The target is a bacterial 4Fe-4S ferredoxin-type domain-containing protein.

Target sequence: MGYHEWKSCIDACLQCAAVCNHCAASCTQEDDVNMMANCIALDMQCAAVCYTAAQLMSMGSDKAKAMCVICAELCEACGNECGKHDMKHCQECSQLCLACAQECRKMAA

Starting minibinder sequence: SKKSLSMTLDKNNTLTTEYKKDDLSIKLEQKVDVDKKDDKATVTATKMTITHKGETFIFPNIPLQIIIKASGPHELALSAAKN

Modelled complex:
Amino acid sequence: MGYHEWKSCIDACLQCAAVCNHCAASCTQEDDVNMMANCIALDMQCAAVCYTAAQLMSMGSDKAKAMCVICAELCEACGNECGKHDMKHCQECSQLCLACAQECRKMAA
Amino acid sequence: SKKSLSMTLDKNNTLTTEYKKDDLSIKLEQKVDVDKKDDKATVTATKMTITHKGETFIFPNIPLQIIIKASGPHELALSAAKN
């Protein structure tokens, strides 16, 4: 149990959190920020949950699996929302969020 | 699977995003600081509250911040409310 055993999921969550932060910041620079509102909202929540999940897994918390269930749900929601938009930052975020959701489901299983 | 996403701005300049699905609720509270001189609003995450299957997790220090136009937080809250 712990860091080495969960490293694949930890890395996926950290990568996903970073791309969600990048996507949220990039969405605020789009001409039609109103169309980006749901994407921004989910990006911010997804980044927060992914950083938290990585932290709990790294520390060997017995709450890590519960947080990964939550993380998988939010990463799937964020990935699906971002995937609706053609911008590169949205498509990159969608790909990494959906991959992270799969890693989190494996970890929580 | 009933999902909802809301974003609301209150009188204390707190922008709250809430995601709900089944037994899951994720609330992210963010403080808005408007700089009209530079036409910027700094939106800083301050607290995340997660309730899942009757269990509650509270995270009081979230190092997340974005900068948008001064009118942005209000516009985002109006746009999200329509969904």
């Amino acid at each position: 149990m712990g860091y080495h055993e969960w490293k694949s999921c930890i890395d996926a969550c950290l990568q996903c959190a970073a791309v969600c932060n990048h996507c949220a910041a990039s969405c605020t620079q789009e001409d039609d920020v109103n169309m980006m509102a749901n994407c921004i909202a989910l990006d911010m929540q997804c980044a927060a949950v992914c950083y938290t999940a990585a932290q709990l897994m790294s520390m060997g918390s017995d709450k890590a699996k519960a947080m990964c269930v939550i993380c998988a749900e939010l990463c799937e929601a964020c990935g699906n929302e971002c995937g609706k938009h053609d911008m590169k930052h949205c498509q990159e975020c969608s790909q990494l969020c959906l991959a992270c959701a799969q890693e989190c489901r494996k970890m929580a299983a | 699977s009933k999902k909802s996403l809301s974003m609301t701005l209150d009188k204390n300049n707190t922008l709250t995003t809430e995601y709900k699905k089944d037994d899951l609720s994720i609330k992210l509270e963010q403080k808005v600081d408007v700089d009209k001189k530079d036409d910027k609003a700094t939106v800083t995450a301050t607290k995340m509250t997660i309730t899942h299957k009757g269990e509650t997790f509270i995270f009081p220090n979230i190092p997340l911040q974005i900068i948008i136009k001064a009118s942005g937080p209000h516009e985002l809250a109006l746009s999200a409310a329509k969904n």

All structures here are computed, and whether a change helps, harms or preserves binding is likewise a prediction, not a measurement.

What happens when the binder's lysine 47 is changed to glycine and leucine 64 to aspartate? Lys47, in strand 4, makes no lasting contact, while Leu64, in strand 6, lies against the target's Ala47, Ala48 and Tyr51. Predicted affinity is higher, and this variant becomes the parent, the design that further changes build on. Gly47 stays clear of the target. Asp64 keeps the Tyr51 contact and hydrogen-bonds to target Asn21, so a polar group may suit this spot, though either change could be responsible.

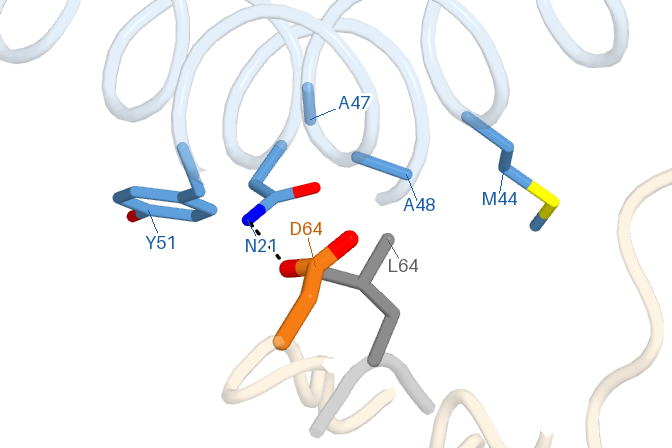
Leucine 64 to aspartate near target Asn21, Ala48 and Tyr51, with the old side chain gray, the new one orange and target residues blue. Only one of the repeated predictions is pictured each time, with dashes for its possible hydrogen bonds; a bond that most other predictions lack is treated as absent in the text.

How does the parent respond to isoleucine 50 to leucine with aspartate 64 to tyrosine? Ile50, in strand 4, touches target Met67 and Ile70, and Asp64 holds the bond to Asn21. The modelled interface deteriorates sharply. Leu50 loses Ile70, and Tyr64 trades the Asn21 bond for one to the backbone of target Met44. Binder residues 26, 28 and 66 also lose contacts, perhaps displaced by the bulky ring.

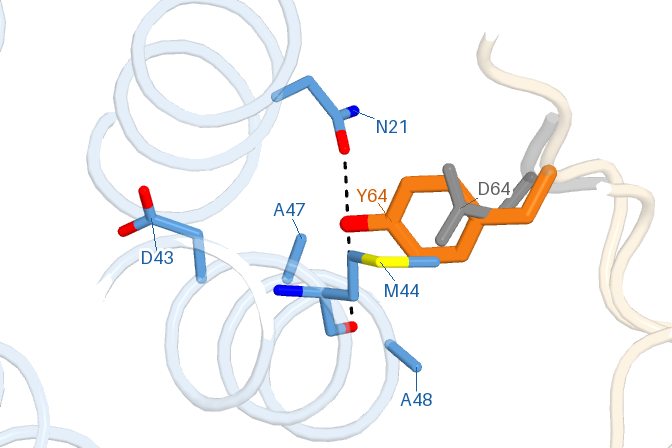
Aspartate 64 to tyrosine near target Asn21, Met44 and Ala48, with the old binder laid onto the new pose.

What does glutamine 65 to glutamate do? This strand 6 residue only grazes target Asn21. The change is predicted to weaken binding greatly. Glu65 makes no lasting contact, and binder Phe57 loses target Ile70. A second negative charge beside the binder's Asp64 may be unfavorable, but the contacts explain little.

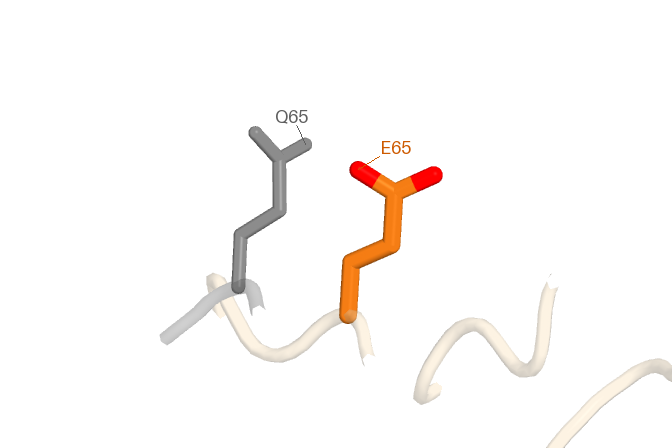
Glutamine 65 to glutamate, with no target residue close enough to be drawn.

How do isoleucine 68 to threonine and lysine 69 to arginine fare together? In strand 6, Ile68 rests on target Ala25 and Thr28, and Lys69 brushes Gln29. The variant ranks far lower. Thr68 keeps only Thr28, Arg69 skims Thr28 and Glu30, and binder Leu28 and Ile62 both lose target Ala48. A smaller, more polar residue at 68 may anchor the strand less well.

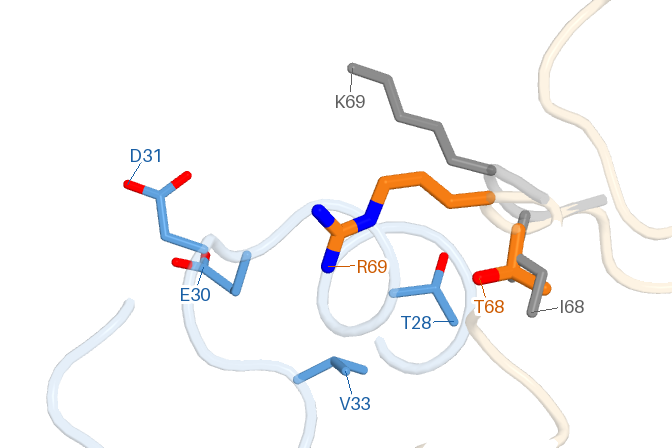
Isoleucine 68 to threonine and lysine 69 to arginine near target Thr28 and Glu30, with the old binder laid onto the new pose.

What follows from leucine 28 to arginine plus glutamine 30 to methionine? Both sit in strand 3, where Leu28 covers target Met44, Gln45 and Ala48, and Gln30 just reaches Met44. Predicted affinity is much lower. No reliable bound arrangement emerges, so new contacts cannot be read. Burying a long, charged side chain on this largely nonpolar patch is a plausible cause.

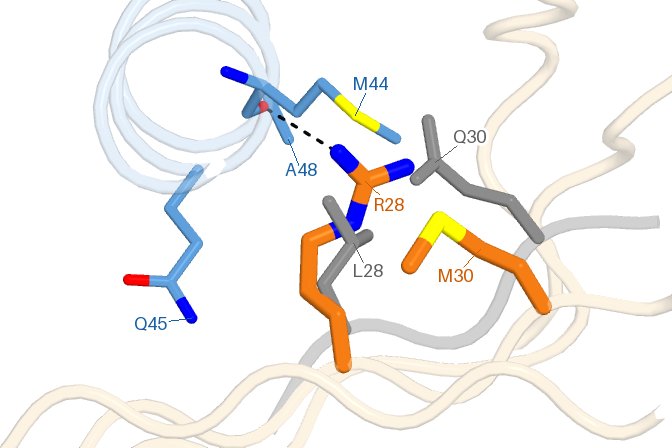
Leucine 28 to arginine and glutamine 30 to methionine near target Met44, Gln45 and Ala48.

What if isoleucine 50 to leucine is paired with aspartate 64 to leucine? Ile50 contacts target Met67 and Ile70, and Asp64 contacts Asn21 and Tyr51. The pair is expected to reduce affinity substantially. Leu50 keeps both partners, and Leu64 meets target Met44, Ala47, Ala48 and Tyr51, but the Asn21 bond is gone. That bond may be worth more than extra nonpolar contact, although the altered branching at 50 could also matter.

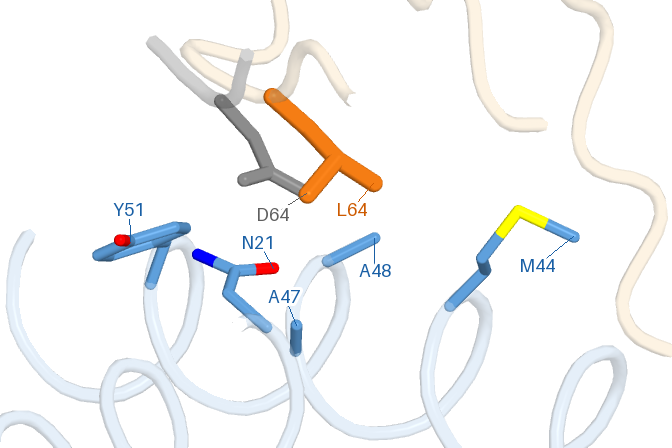
Aspartate 64 to leucine near target Asn21, Met44, Ala47, Ala48 and Tyr51.

What is the effect of proline 73 to isoleucine? Pro73 lies in the binder's helix without a persistent target contact. The modelled interface improves, and this variant is the new parent. Ile73 lightly touches target Met44, and binder Met48 gains Thr52. With so little direct contact, the benefit may come from a better-seated helix once the backbone is free of proline's constraint.

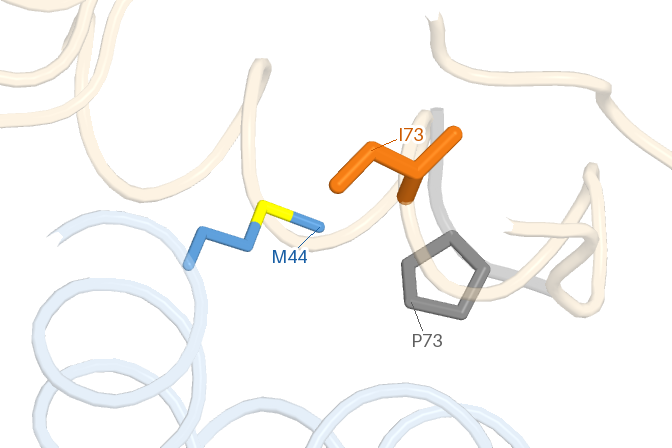
Proline 73 to isoleucine near target Met44, with the old binder laid onto the new pose.

How does lysine 3 to arginine compare? Lys3, in strand 1, has no regular partner on the target. Predicted affinity is essentially unchanged, so the parent stays. Arg3 forms a salt bridge with target Glu81, but an ion pair at the rim probably gains little over contact with water.

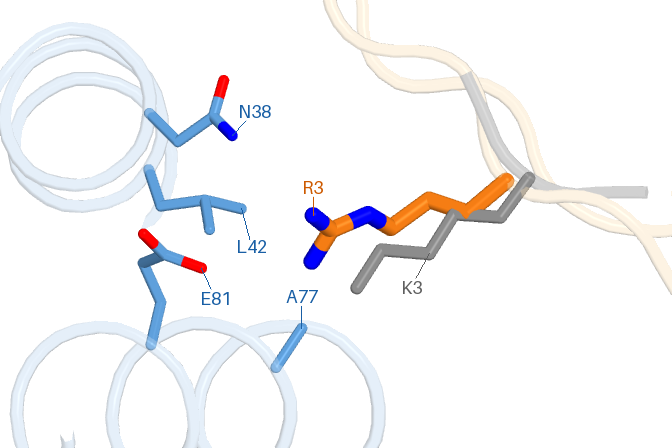
Lysine 3 to arginine near target Asn38, Leu42, Ala77 and Glu81.

What comes of isoleucine 50 to phenylalanine with aspartate 64 to isoleucine? Ile50 sits against target Met67 and Ile70, while Asp64 bonds to Asn21 and leans on Tyr51. The variant ranks much lower, and its placement on the target is uncertain. Crowding by the ring, loss of the hydrogen bond, or both could account for this.

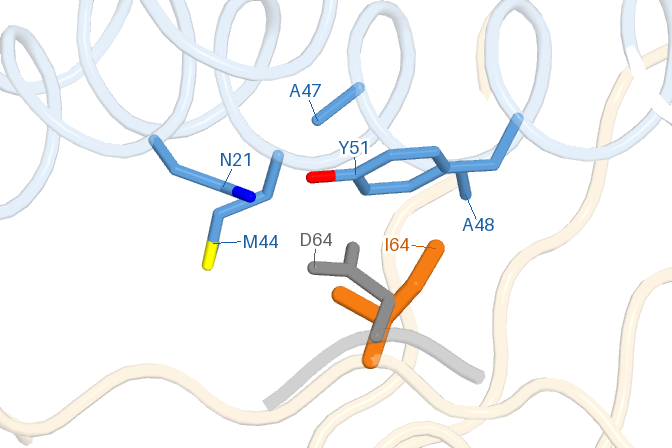
Aspartate 64 to isoleucine near target Asn21, Ala48 and Tyr51.

What does leucine 28 to histidine do on its own? Leu28 spans target Met44, Gln45 and Ala48. This change is predicted to weaken binding markedly. His28 loses Ala48, and despite gains elsewhere, binder Met7 and Leu15 lose nonpolar contacts and Thr17 loses a hydrogen bond to target Gln45. A flat, polar ring seems to fit this patch less well than leucine.

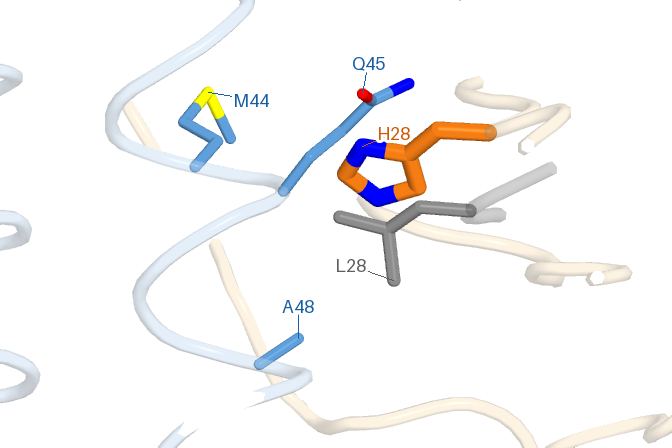
Leucine 28 to histidine near target Met44, Gln45 and Ala48.

How do isoleucine 62 to serine and aspartate 64 to threonine affect the complex? Ile62, in a loop, touches target Ala48, and Asp64 engages Asn21 and Tyr51. The modelled interface deteriorates badly. Ser62 falls out of contact, Thr64 keeps only Tyr51, and binder Met48 and Phe59 lose target Thr52 and Leu56. Both new side chains may be too short to reach the old partners.

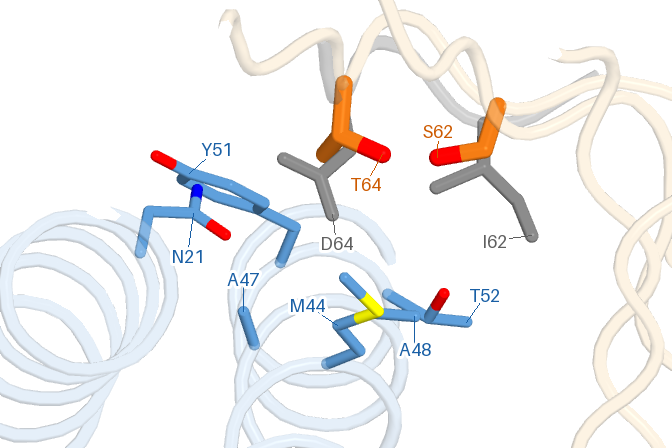
Aspartate 64 to threonine and isoleucine 62 to serine near target Asn21, Ala48, Tyr51 and Thr52.

What about leucine 28 to glutamine with serine 79 to histidine? Leu28 rests on target Met44, Gln45 and Ala48, while Ser79, in the binder's helix, grazes Asn34. Predicted affinity is far lower. Gln28 exchanges its packing for a hydrogen bond to the Gln45 backbone, and His79 only skims Asn34, Ala37 and Asn38. As with arginine and histidine, polarity at 28 is the likely problem, though His79 may contribute.

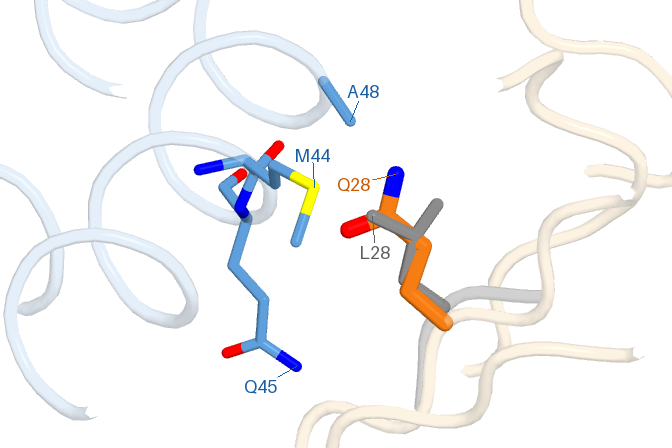
Leucine 28 to glutamine near target Met44, Gln45 and Ala48.

Where do isoleucine 26 to serine and isoleucine 73 to phenylalanine leave the design? Ile26, in strand 3, makes a backbone hydrogen bond to target Gln45 and nestles against Gln45, Val49 and Leu74, while Ile73 brushes Met44. The variant ranks about level with the parent and is not kept. Phe73 makes no lasting contact. Ser26 retains the backbone bond and adds another hydrogen bond to Gln45, which may offset the lost packing.

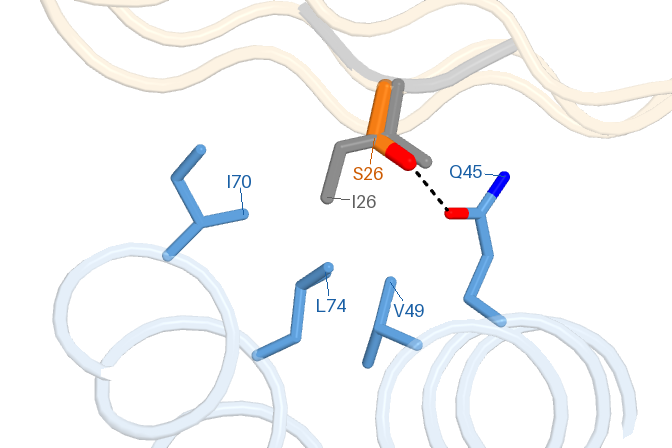
Isoleucine 26 to serine near target Gln45, Val49, Ile70 and Leu74.

What results from isoleucine 66 to valine and leucine 76 to valine? Ile66, in strand 6, touches target Asn21, and Leu76, in the helix, touches Val33, Ala37 and Ile40. The pair is expected to enhance affinity and is carried forward. The valines keep these contacts except Ile40. Binder Gln30 now rests on target Met44, and Asp64 gains target Ala47 and a hydrogen bond to the Ala48 backbone. Smaller side chains may let the binder settle closer, though neither change is tested alone.

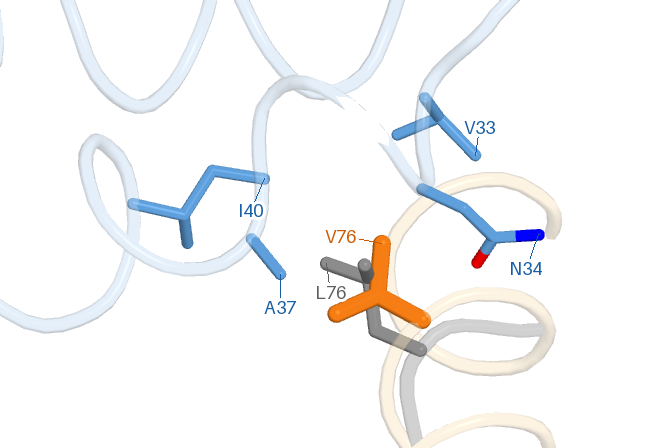
Leucine 76 to valine near target Val33, Asn34, Ala37 and Ile40.

How much does serine 79 to alanine matter? Ser79 has only slight contact with target Asn34. Predicted binding holds roughly steady, and the parent is retained. Ala79 grazes the same residue, suggesting that the hydroxyl contributes little.

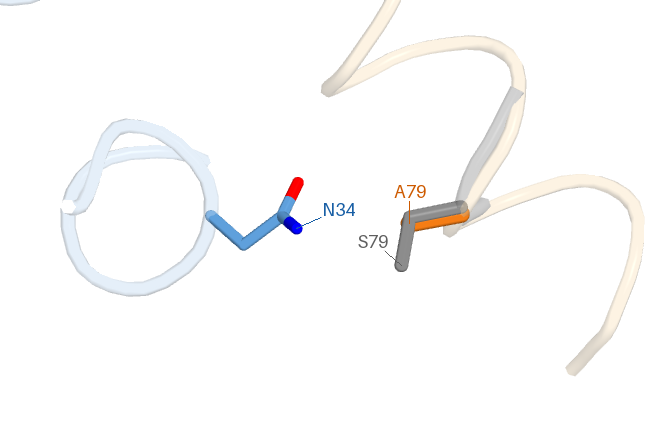
Serine 79 to alanine near target Asn34.

What happens with tyrosine 19 to leucine and isoleucine 62 to valine? Tyr19, in strand 2, lies across target Leu42, Leu74 and Ala77 and hydrogen-bonds to Glu73, while Ile62 touches Ala48. The variant ranks far below the parent, with no dependable binding arrangement. Leucine lacks both the broad ring and its hydroxyl, a likely cost, though the shorter Val62 may share the blame.

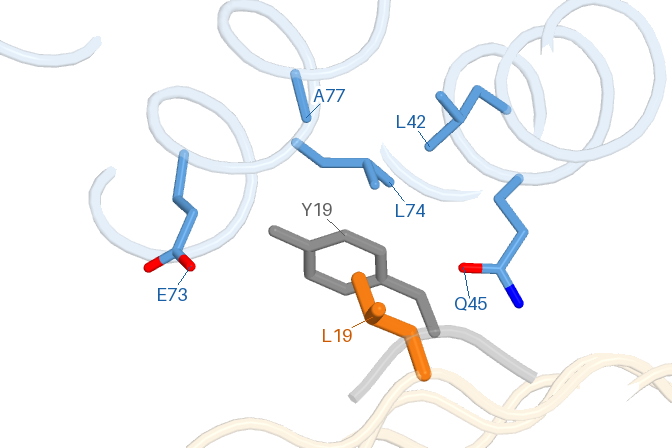
Tyrosine 19 to leucine near target Leu42, Glu73, Leu74 and Ala77, with the variant laid onto the earlier design's pose.

The best design carries Gly47, Asp64, Val66, Ile73 and Val76. It ranks far higher than the starting binder, and its interface is predicted with confidence.

Final sequence: SKKSLSMTLDKNNTLTTEYKKDDLSIKLEQKVDVDKKDDKATVTATGMTITHKGETFIFPNIPDQVIIKASGIHEVALSAAKN

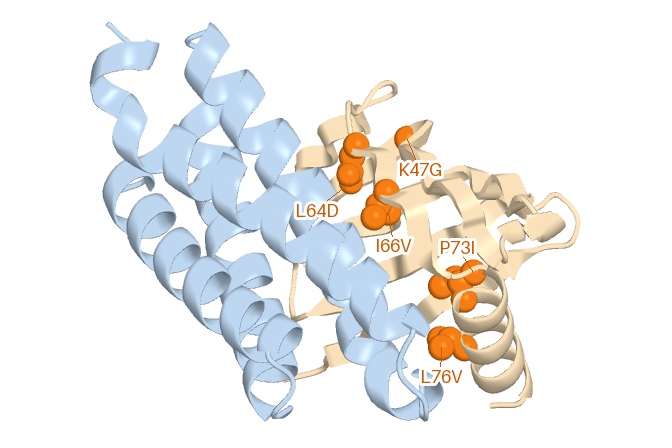
The final complex, with the target pale blue, the binder pale orange and side chains that differ from the start as orange spheres.

The predictions favor a binder that lays a mostly nonpolar sheet across the target's helices. Leucine suits binder position 28, over target Met44, Gln45 and Ala48. Isoleucine is favored at 50 against Met67 and Ile70, at 62 against Ala48, and at 68 against Ala25 and Thr28, while compact valines suit 66 and 76. Polar groups belong where they have partners: binder Asp64 with target Asn21, Tyr19 with Glu73, and Thr17 and the backbone of residue 26 with Gln45. Apart from position 28, these side-chain preferences rest on paired changes or modelled contacts and are less certain.

The predictions disfavor polar or charged residues at binder position 28, glutamate at 65 and proline at 73, and every variant that replaces Asp64 ranks far lower. At the rim, neither a salt bridge from position 3 nor a hydroxyl at 79 is expected to add much affinity.